# A minibinder on the helical face of a phage tail protein

The binder covers a mostly helical surface of a phage tail protein, where aromatic and aliphatic side chains lie among charged ones. The 63-residue minibinder meets it with two helices and the loop between them.

Target sequence: MDISGIDPHTSTLHLKLPGSSEKIGLALELQSLTSDACQKVVEENQAAYAEAREKHGEIPKETYEEGGLKLYAATIVGWTWEKDASWGGEQLKFTKANVMKVLSKDFILRQVTEAANEQKRFFAKYAKGS

Starting binder: MSEKYKEFSLEELSSKGRELFRFMPFLPEDDFVDYVSQKLNVKLTPEVKERLKEVYRESKAEQ

The two are predicted to dock like this:
């Protein structure tokens, strides 16, 4: 195995009903948190937190949560809606605003958070028996 | 009114802190402590603060 060629690849997350294996018809394409795009958001968030603390002496939990939402939105690089799946009667176009909207549902954010932190999914093509 | 603070055993605090770390693994240590105390509505006594720092350091080392 050539170690110099081992890099994270994207990974598909099929969203499910909470506490279930039943897919809901939206699949997200995820990139690793180590990607340049995600790391840029980490840096931007750190600067925002430092600025807020300097100006106000404290950082509200909503500011931390917005930073987290922006980070996990950056892990999503595409999506696919099954024929019968919709959001309020629409299959949403892949835009930053729509990604933020979808991630605002707690059960979706929890699944994305768990998947994005599961490092091995981004290296699965290198695993034995892949 | 400060009467809305919740009380947790240090063991409960550690368990909840580890859960919240999984949502926010890239927060710096001081921001993590701050965020967790607000989210759980727990008073940041020196005891609580030190326990949350321990949770952070342990969770970060496992990353």
């Amino acid at each position: 195995m050539d170690i110099s060629g081992i890099d994270p690849h994207t990974s598909t997350l099929h969203l499910k009903l909470p506490g279930s294996s039943e897919k809901i018809g939206l699949a997200l394409e995820l990139q690793s948190l180590t990607s340049d795009a995600c790391q840029k958001v980490v840096e931007e968030n750190q600067a925002a937190y430092a600025e807020a603390r300097e100006k106000h002496g404290e950082i509200p939990k909503e500011t931390y949560e917005e930073g987290g939402l922006k980070l996990y939105a950056a892990t999503i690089v595409g999506w696919t809606w099954e024929k019968d799946a919709s959001w309020g009667g629409e299959q949403l176009k892949f835009t930053k605003a729509n990604v933020m909207k979808v991630l605002s549902k707690d059960f979706i954010l929890r699944q994305v958070t768990e998947a994005a932190n599961e490092q091995k999914r981004f290296f699965a093509k290198y695993a034995k028996g892949s | 009114m400060s009467e809305k603070y919740k009380e947790f055993s240090l063991e409960e605090l550690s368990s909840k802190g580890r859960e919240l770390f999984r949502f926010m693994p890239f927060l710096p240590e001081d921001d993590f402590v701050d965020y967790v105390s607000q989210k759980l509505n727990v008073k940041l006594t020196p005891e609580v603060k030190e326990r949350l720092k321990e949770v952070y350091r342990e969770s970060k080392a496992e990353q």

Every structure and binding effect described here is computed, not measured. Each trial alters the running best, initially the starting binder, and is compared with it. Substitutions are carried forward only where stated.

## The two helices

Q: Is F23Y with Q38E predicted to be enhancing, neutral or detrimental for affinity?

A: Strongly detrimental. In the first helix, binder Phe23 lies against target Arg110 and Thr113. In the second, binder Gln38 hydrogen-bonds to the backbone of target Ile59 and Lys61. The variant has no reliable placement. Glutamate cannot donate hydrogen bonds as glutamine does, but either substitution could be responsible.

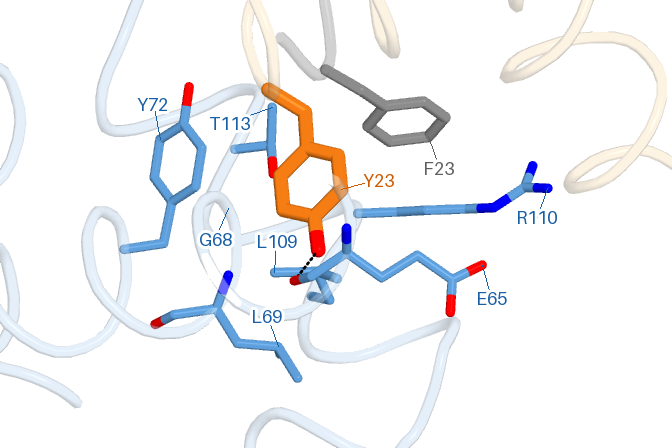
F23Y near target Tyr72, Arg110 and Thr113, with the old side chain gray, the new one orange and target residues blue. Each close-up shows one of several predicted models, with close polar atoms joined by dashes; a bond that most other predictions lack is treated as absent in the text.

Q: Does predicted binding survive Y35F intact?

A: No, it weakens greatly. Binder Tyr35, in the second helix, rests on target Lys61, Tyr64 and Glu65 and hydrogen-bonds to Glu65. Phenylalanine lacks only the hydroxyl, yet the complex becomes uncertain, suggesting that this group matters.

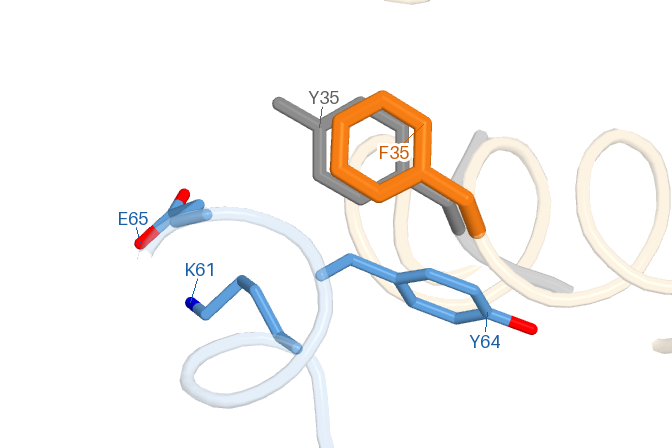
Y35F beside target Lys61, Tyr64 and Glu65.

Q: Might D34V make this a weaker binder in the model?

A: Yes, weaker. Neighbouring binder Asp34 forms a salt bridge with target Arg53 and a hydrogen bond with target Tyr64. Valine's side chain can make neither, which may be why no dependable arrangement emerges.

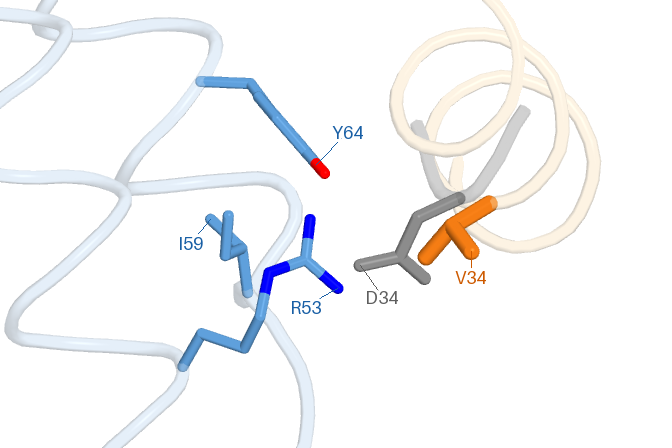
D34V near target Arg53, Ile59 and Tyr64.

Q: How would you classify the predicted effect of F23W with D31E?

A: Strongly detrimental. Binder Asp31, in the second helix, pairs with target Arg53 and hydrogen-bonds to target Tyr64. Glutamate keeps the charge but reaches farther, while tryptophan adds bulk by target Arg110 and Thr113. The binding position is unresolved, and the two effects cannot be separated.

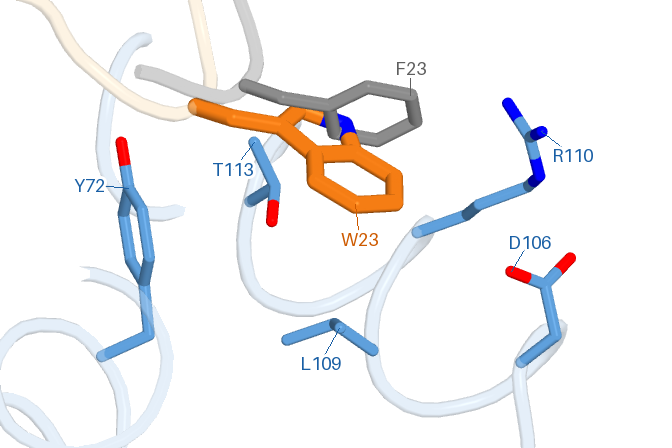
F23W near target Tyr72, Leu109, Arg110 and Thr113.

Q: Does computed binding come through D31A intact?

A: No, it weakens, and the model cannot place the binder with assurance. Alanine removes the carboxylate facing target Arg53, so the lost salt bridge is a plausible cause.

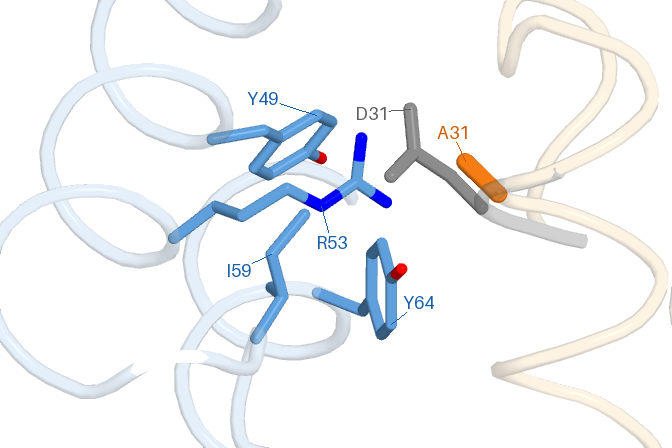
D31A near target Tyr49, Arg53 and Tyr64.

## The loop and its flanks

Q: Could you tell me whether L27P is expected to weaken binding?

A: Yes, greatly. Binder Leu27 extends from the loop onto target Tyr49 and Tyr64. Proline has less reach and restricts the backbone, and either could explain why no convincing complex forms.

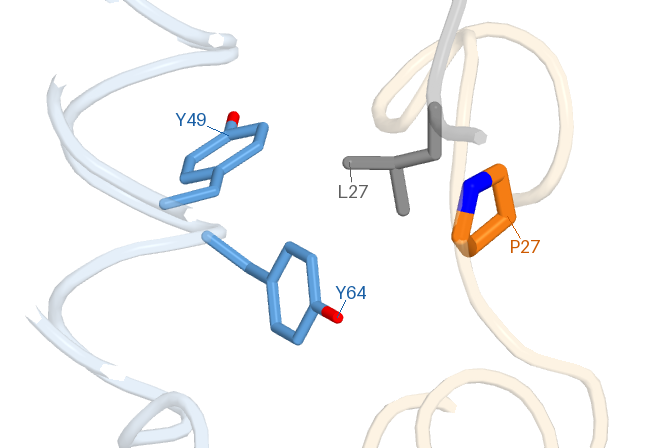
L27P beside target Tyr49 and Tyr64.

Q: Is F26L with Y35F enhancing, neutral or detrimental in the prediction?

A: Strongly detrimental, with no trustworthy placement. Binder Phe26 fills a hydrophobic patch of target Leu33, Val42 and Leu71, and leucine offers less surface. But Y35F alone already produces a large drop, so we learn little about F26L.

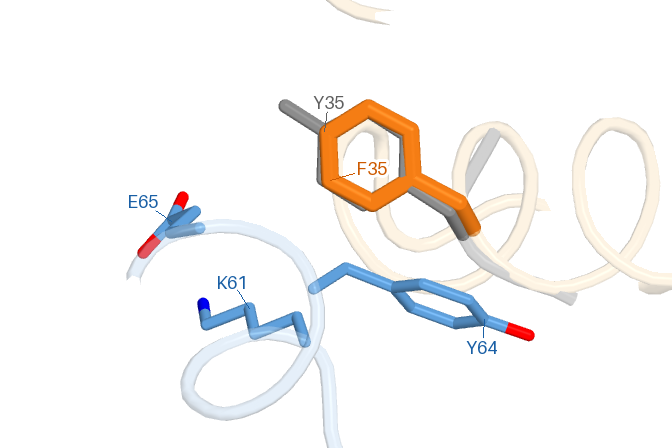
Y35F with target Lys61, Tyr64 and Glu65.

Q: Does modelled binding survive Y35S?

A: No, it weakens greatly, and the binder's position is unclear. Serine has a hydroxyl but no ring to lay on target Tyr64 or to carry that hydroxyl toward Glu65. Together with Y35F, this suggests both parts of tyrosine count.

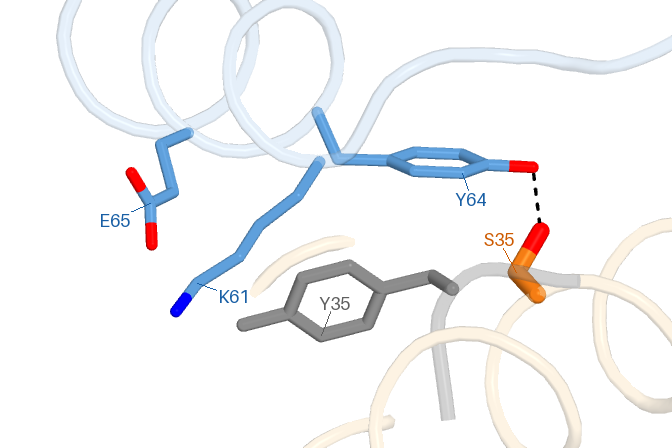
Y35S near target Lys61, Tyr64 and Glu65.

Q: Might M24I leave us with a weaker predicted binder?

A: Not weaker, just about equivalent. In the loop, binder Met24 touches target Tyr64 and Gly68, while isoleucine touches only Tyr64. Binder Pro25 gains contact with target Leu71, but binder Arg22 and Phe23 lose backbone hydrogen bonds to target Asn117 and Tyr72 respectively, and Phe23 leaves Thr113. The changes may roughly cancel.

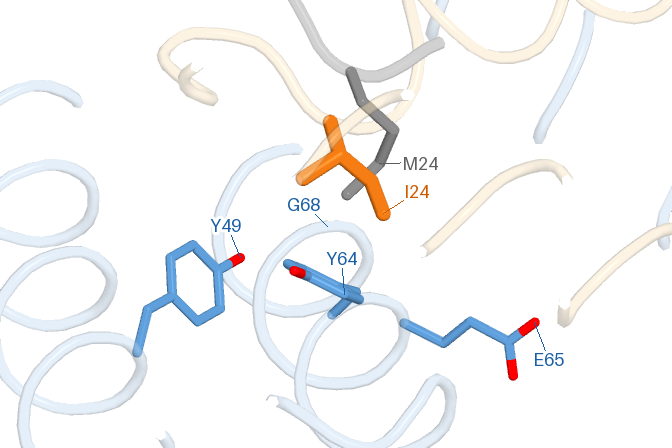
M24I near target Tyr64, Glu65 and Gly68.

Q: Enhancing, neutral or detrimental: what is predicted for R22L?

A: Strongly enhancing, and this becomes the running best. Binder Arg22, in the first helix, makes only a backbone hydrogen bond to target Asn117. Leucine keeps it, nestles against Asn117 and takes over the backbone bond to target Tyr72 from binder Phe23. Binder Pro25 also meets target Leu71. A compact, uncharged side chain probably seats better here, especially with target Arg110 in the vicinity.

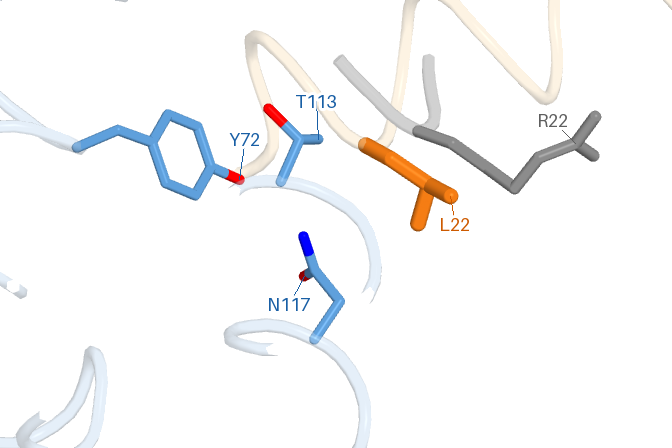
R22L beside target Tyr72, Thr113 and Asn117.

Q: Does predicted binding stay intact under L22R with F26L?

A: No, it weakens greatly. Restoring binder Arg22 gives up the snug fit against target Asn117, and binder Pro25 leaves target Leu71. Binder Leu26 reaches only target Val42, losing Leu33, Leu71 and a backbone hydrogen bond to Gln46. The reversal alone could explain the drop, so F26L's share is unknown.

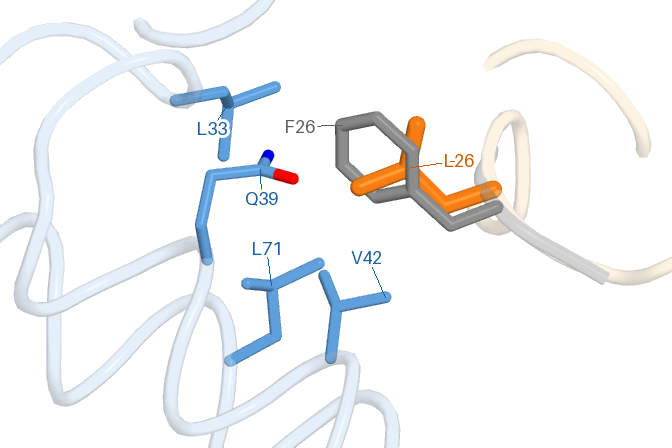
F26L near target Leu33, Val42 and Leu71.

Q: I wonder whether F23W with F26L gives a weaker binder in the model?

A: Yes, much weaker. In the running best, binder Phe23 touches target Glu65, Gly68, Tyr72 and Leu109, but tryptophan retains only Leu109. Binder Leu26 holds target Val42 and Leu71 but loses Leu33 and the Gln46 bond. Both sites seem to fit less well, though neither substitution is isolated.

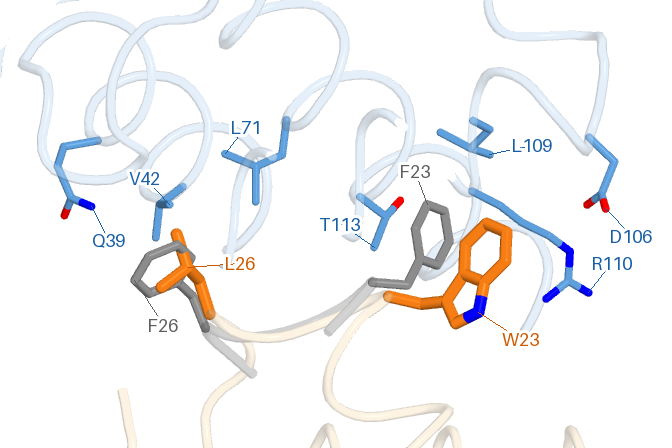
F23W and F26L near target Val42, Leu71, Leu109 and Thr113.

## Around target Tyr64 and Gln46

Q: How should we classify D34N's effect on computed affinity?

A: Detrimental. Binder Asp34 now rests on and hydrogen-bonds to target Tyr64, without the Arg53 salt bridge. Asparagine keeps no stable contact, and binder Asp31 loses its backbone bond to Tyr64. As with valine, the missing carboxylate, a strong hydrogen-bond acceptor, is a likely reason.

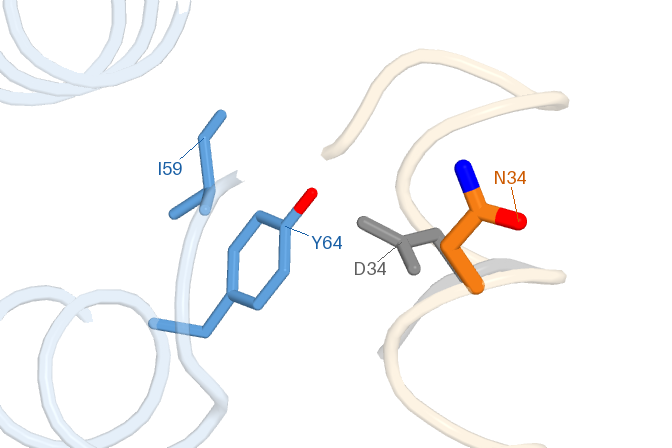
D34N near target Ile59 and Tyr64.

Q: Is binding expected to survive P28F intact?

A: No, it weakens greatly. Binder Pro28, in the loop, only grazes target Gln46, and phenylalanine does the same. The contacts do not explain this result.

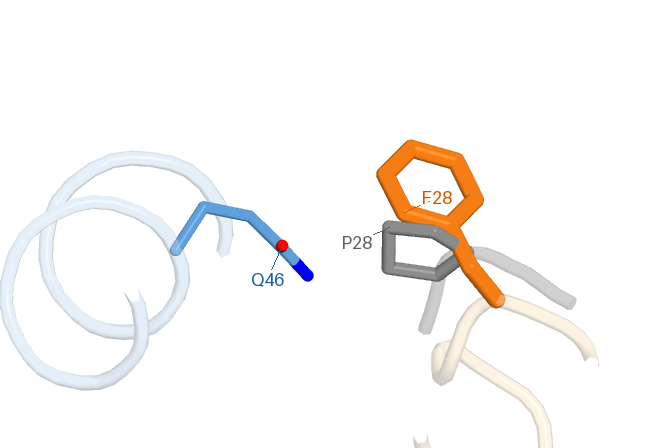
P28F beside target Gln46.

Q: Would Y35A make the predicted binding weaker?

A: Yes, much weaker. Binder Tyr35 here lies on target Tyr64 and Glu65, whereas alanine touches only Tyr64. The binder shifts, pulling its Phe26 off target Leu33 and its Asp31 off Tyr64. The tyrosine seems to brace the wider interface.

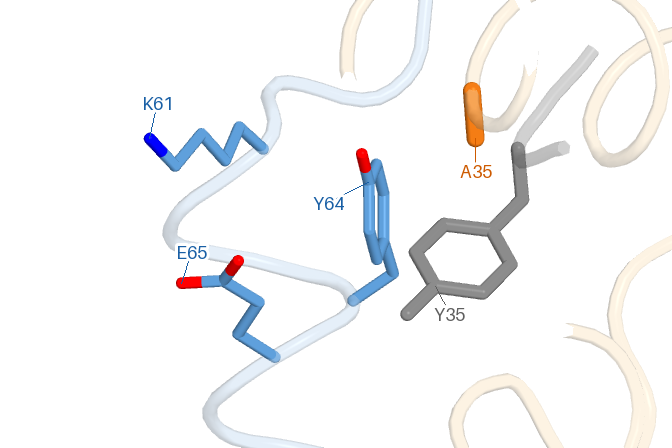
Y35A near target Lys61, Tyr64 and Glu65.

Q: Is Y35H modelled as enhancing, neutral or detrimental?

A: Strongly detrimental, with no settled binding position. Histidine is aromatic and can hydrogen-bond, but it is shorter than tyrosine and may not span target Tyr64 and Glu65 in the same way.

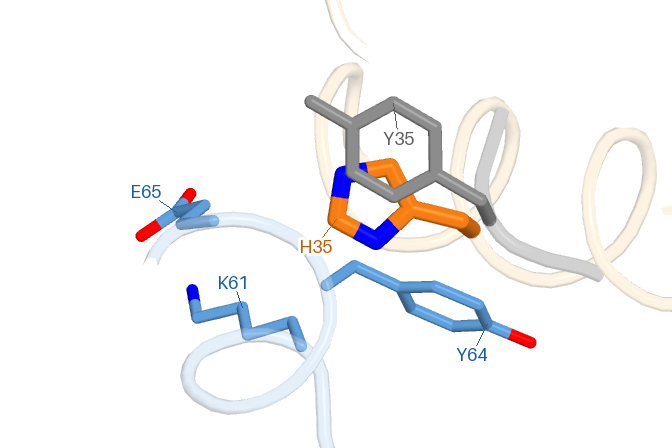
Y35H beside target Lys61, Tyr64 and Glu65.

## The loop's side chains

Q: Does computed binding survive M24H with P28S intact?

A: Yes, and it improves, making this the running best. Binder His24 gives up methionine's contact with target Gly68 but stays against Tyr64 and hydrogen-bonds to its backbone. Binder Ser28 makes no lasting contact. Binder Asp31 and Tyr35 stop pressing on target Tyr64 and Glu65 respectively. The new bond may help, but serine could also relax the loop, so neither substitution gets sole credit.

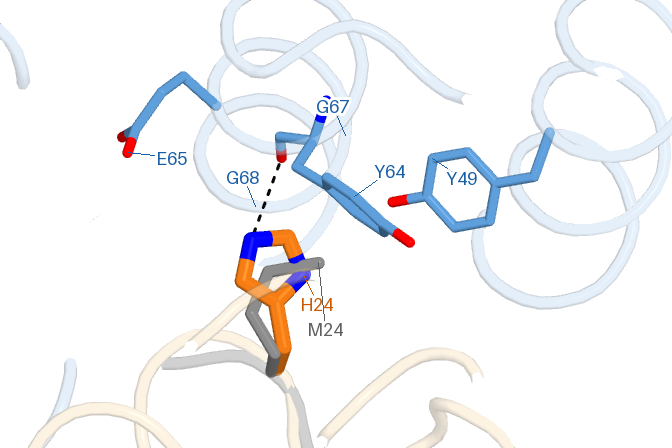
M24H near target Tyr49, Tyr64 and Gly68.

Q: Might F26Y be a weaker binder, as predicted?

A: Not weaker, just about equivalent, so Phe26 stays. Binder Tyr26 keeps the ring's contacts with target Leu33, Val42 and Leu71 and adds a hydrogen bond to Gln39. That bond may only repay the cost of taking the hydroxyl out of water.

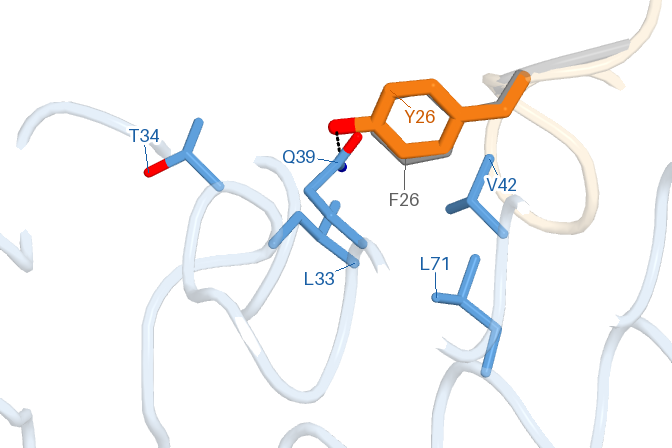
F26Y near target Leu33, Gln39, Val42 and Leu71.

## The whole interface

The overall best carries R22L, M24H and P28S. It is predicted to bind far better than the starting binder, with a confidently modelled interface.

Final binder: MSEKYKEFSLEELSSKGRELFLFHPFLSEDDFVDYVSQKLNVKLTPEVKERLKEVYRESKAEQ

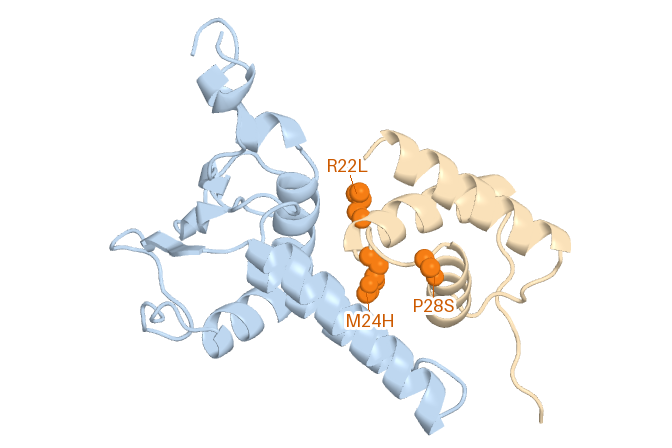
The final complex, with the target pale blue, the binder pale orange and side chains that differ from the start as orange spheres.

What does this target want? The predictions favor a binder gathered around target Tyr64, which meets binder His24, Leu27, Asp31, Asp34 and Tyr35. They favor tyrosine at binder position 35 over phenylalanine, histidine, serine or alanine, and aspartate at 31 and 34, facing target Arg53 and Tyr64. Binder Gln38 and Lys39 also hold the target's Ile59–Lys61 backbone and Glu65, though neither is tested alone.

In the binder's first helix and loop, they favor leucine over arginine at 22, phenylalanine or tyrosine at 26 for the hydrophobic patch, leucine at 27, and histidine at 24 paired with serine at 28. Phe23 is worth keeping, although larger rings there, like leucine at 26, are tried only in combination. The predictions advise against removing either carboxylate, replacing Tyr35, or placing proline at 27 or phenylalanine at 28.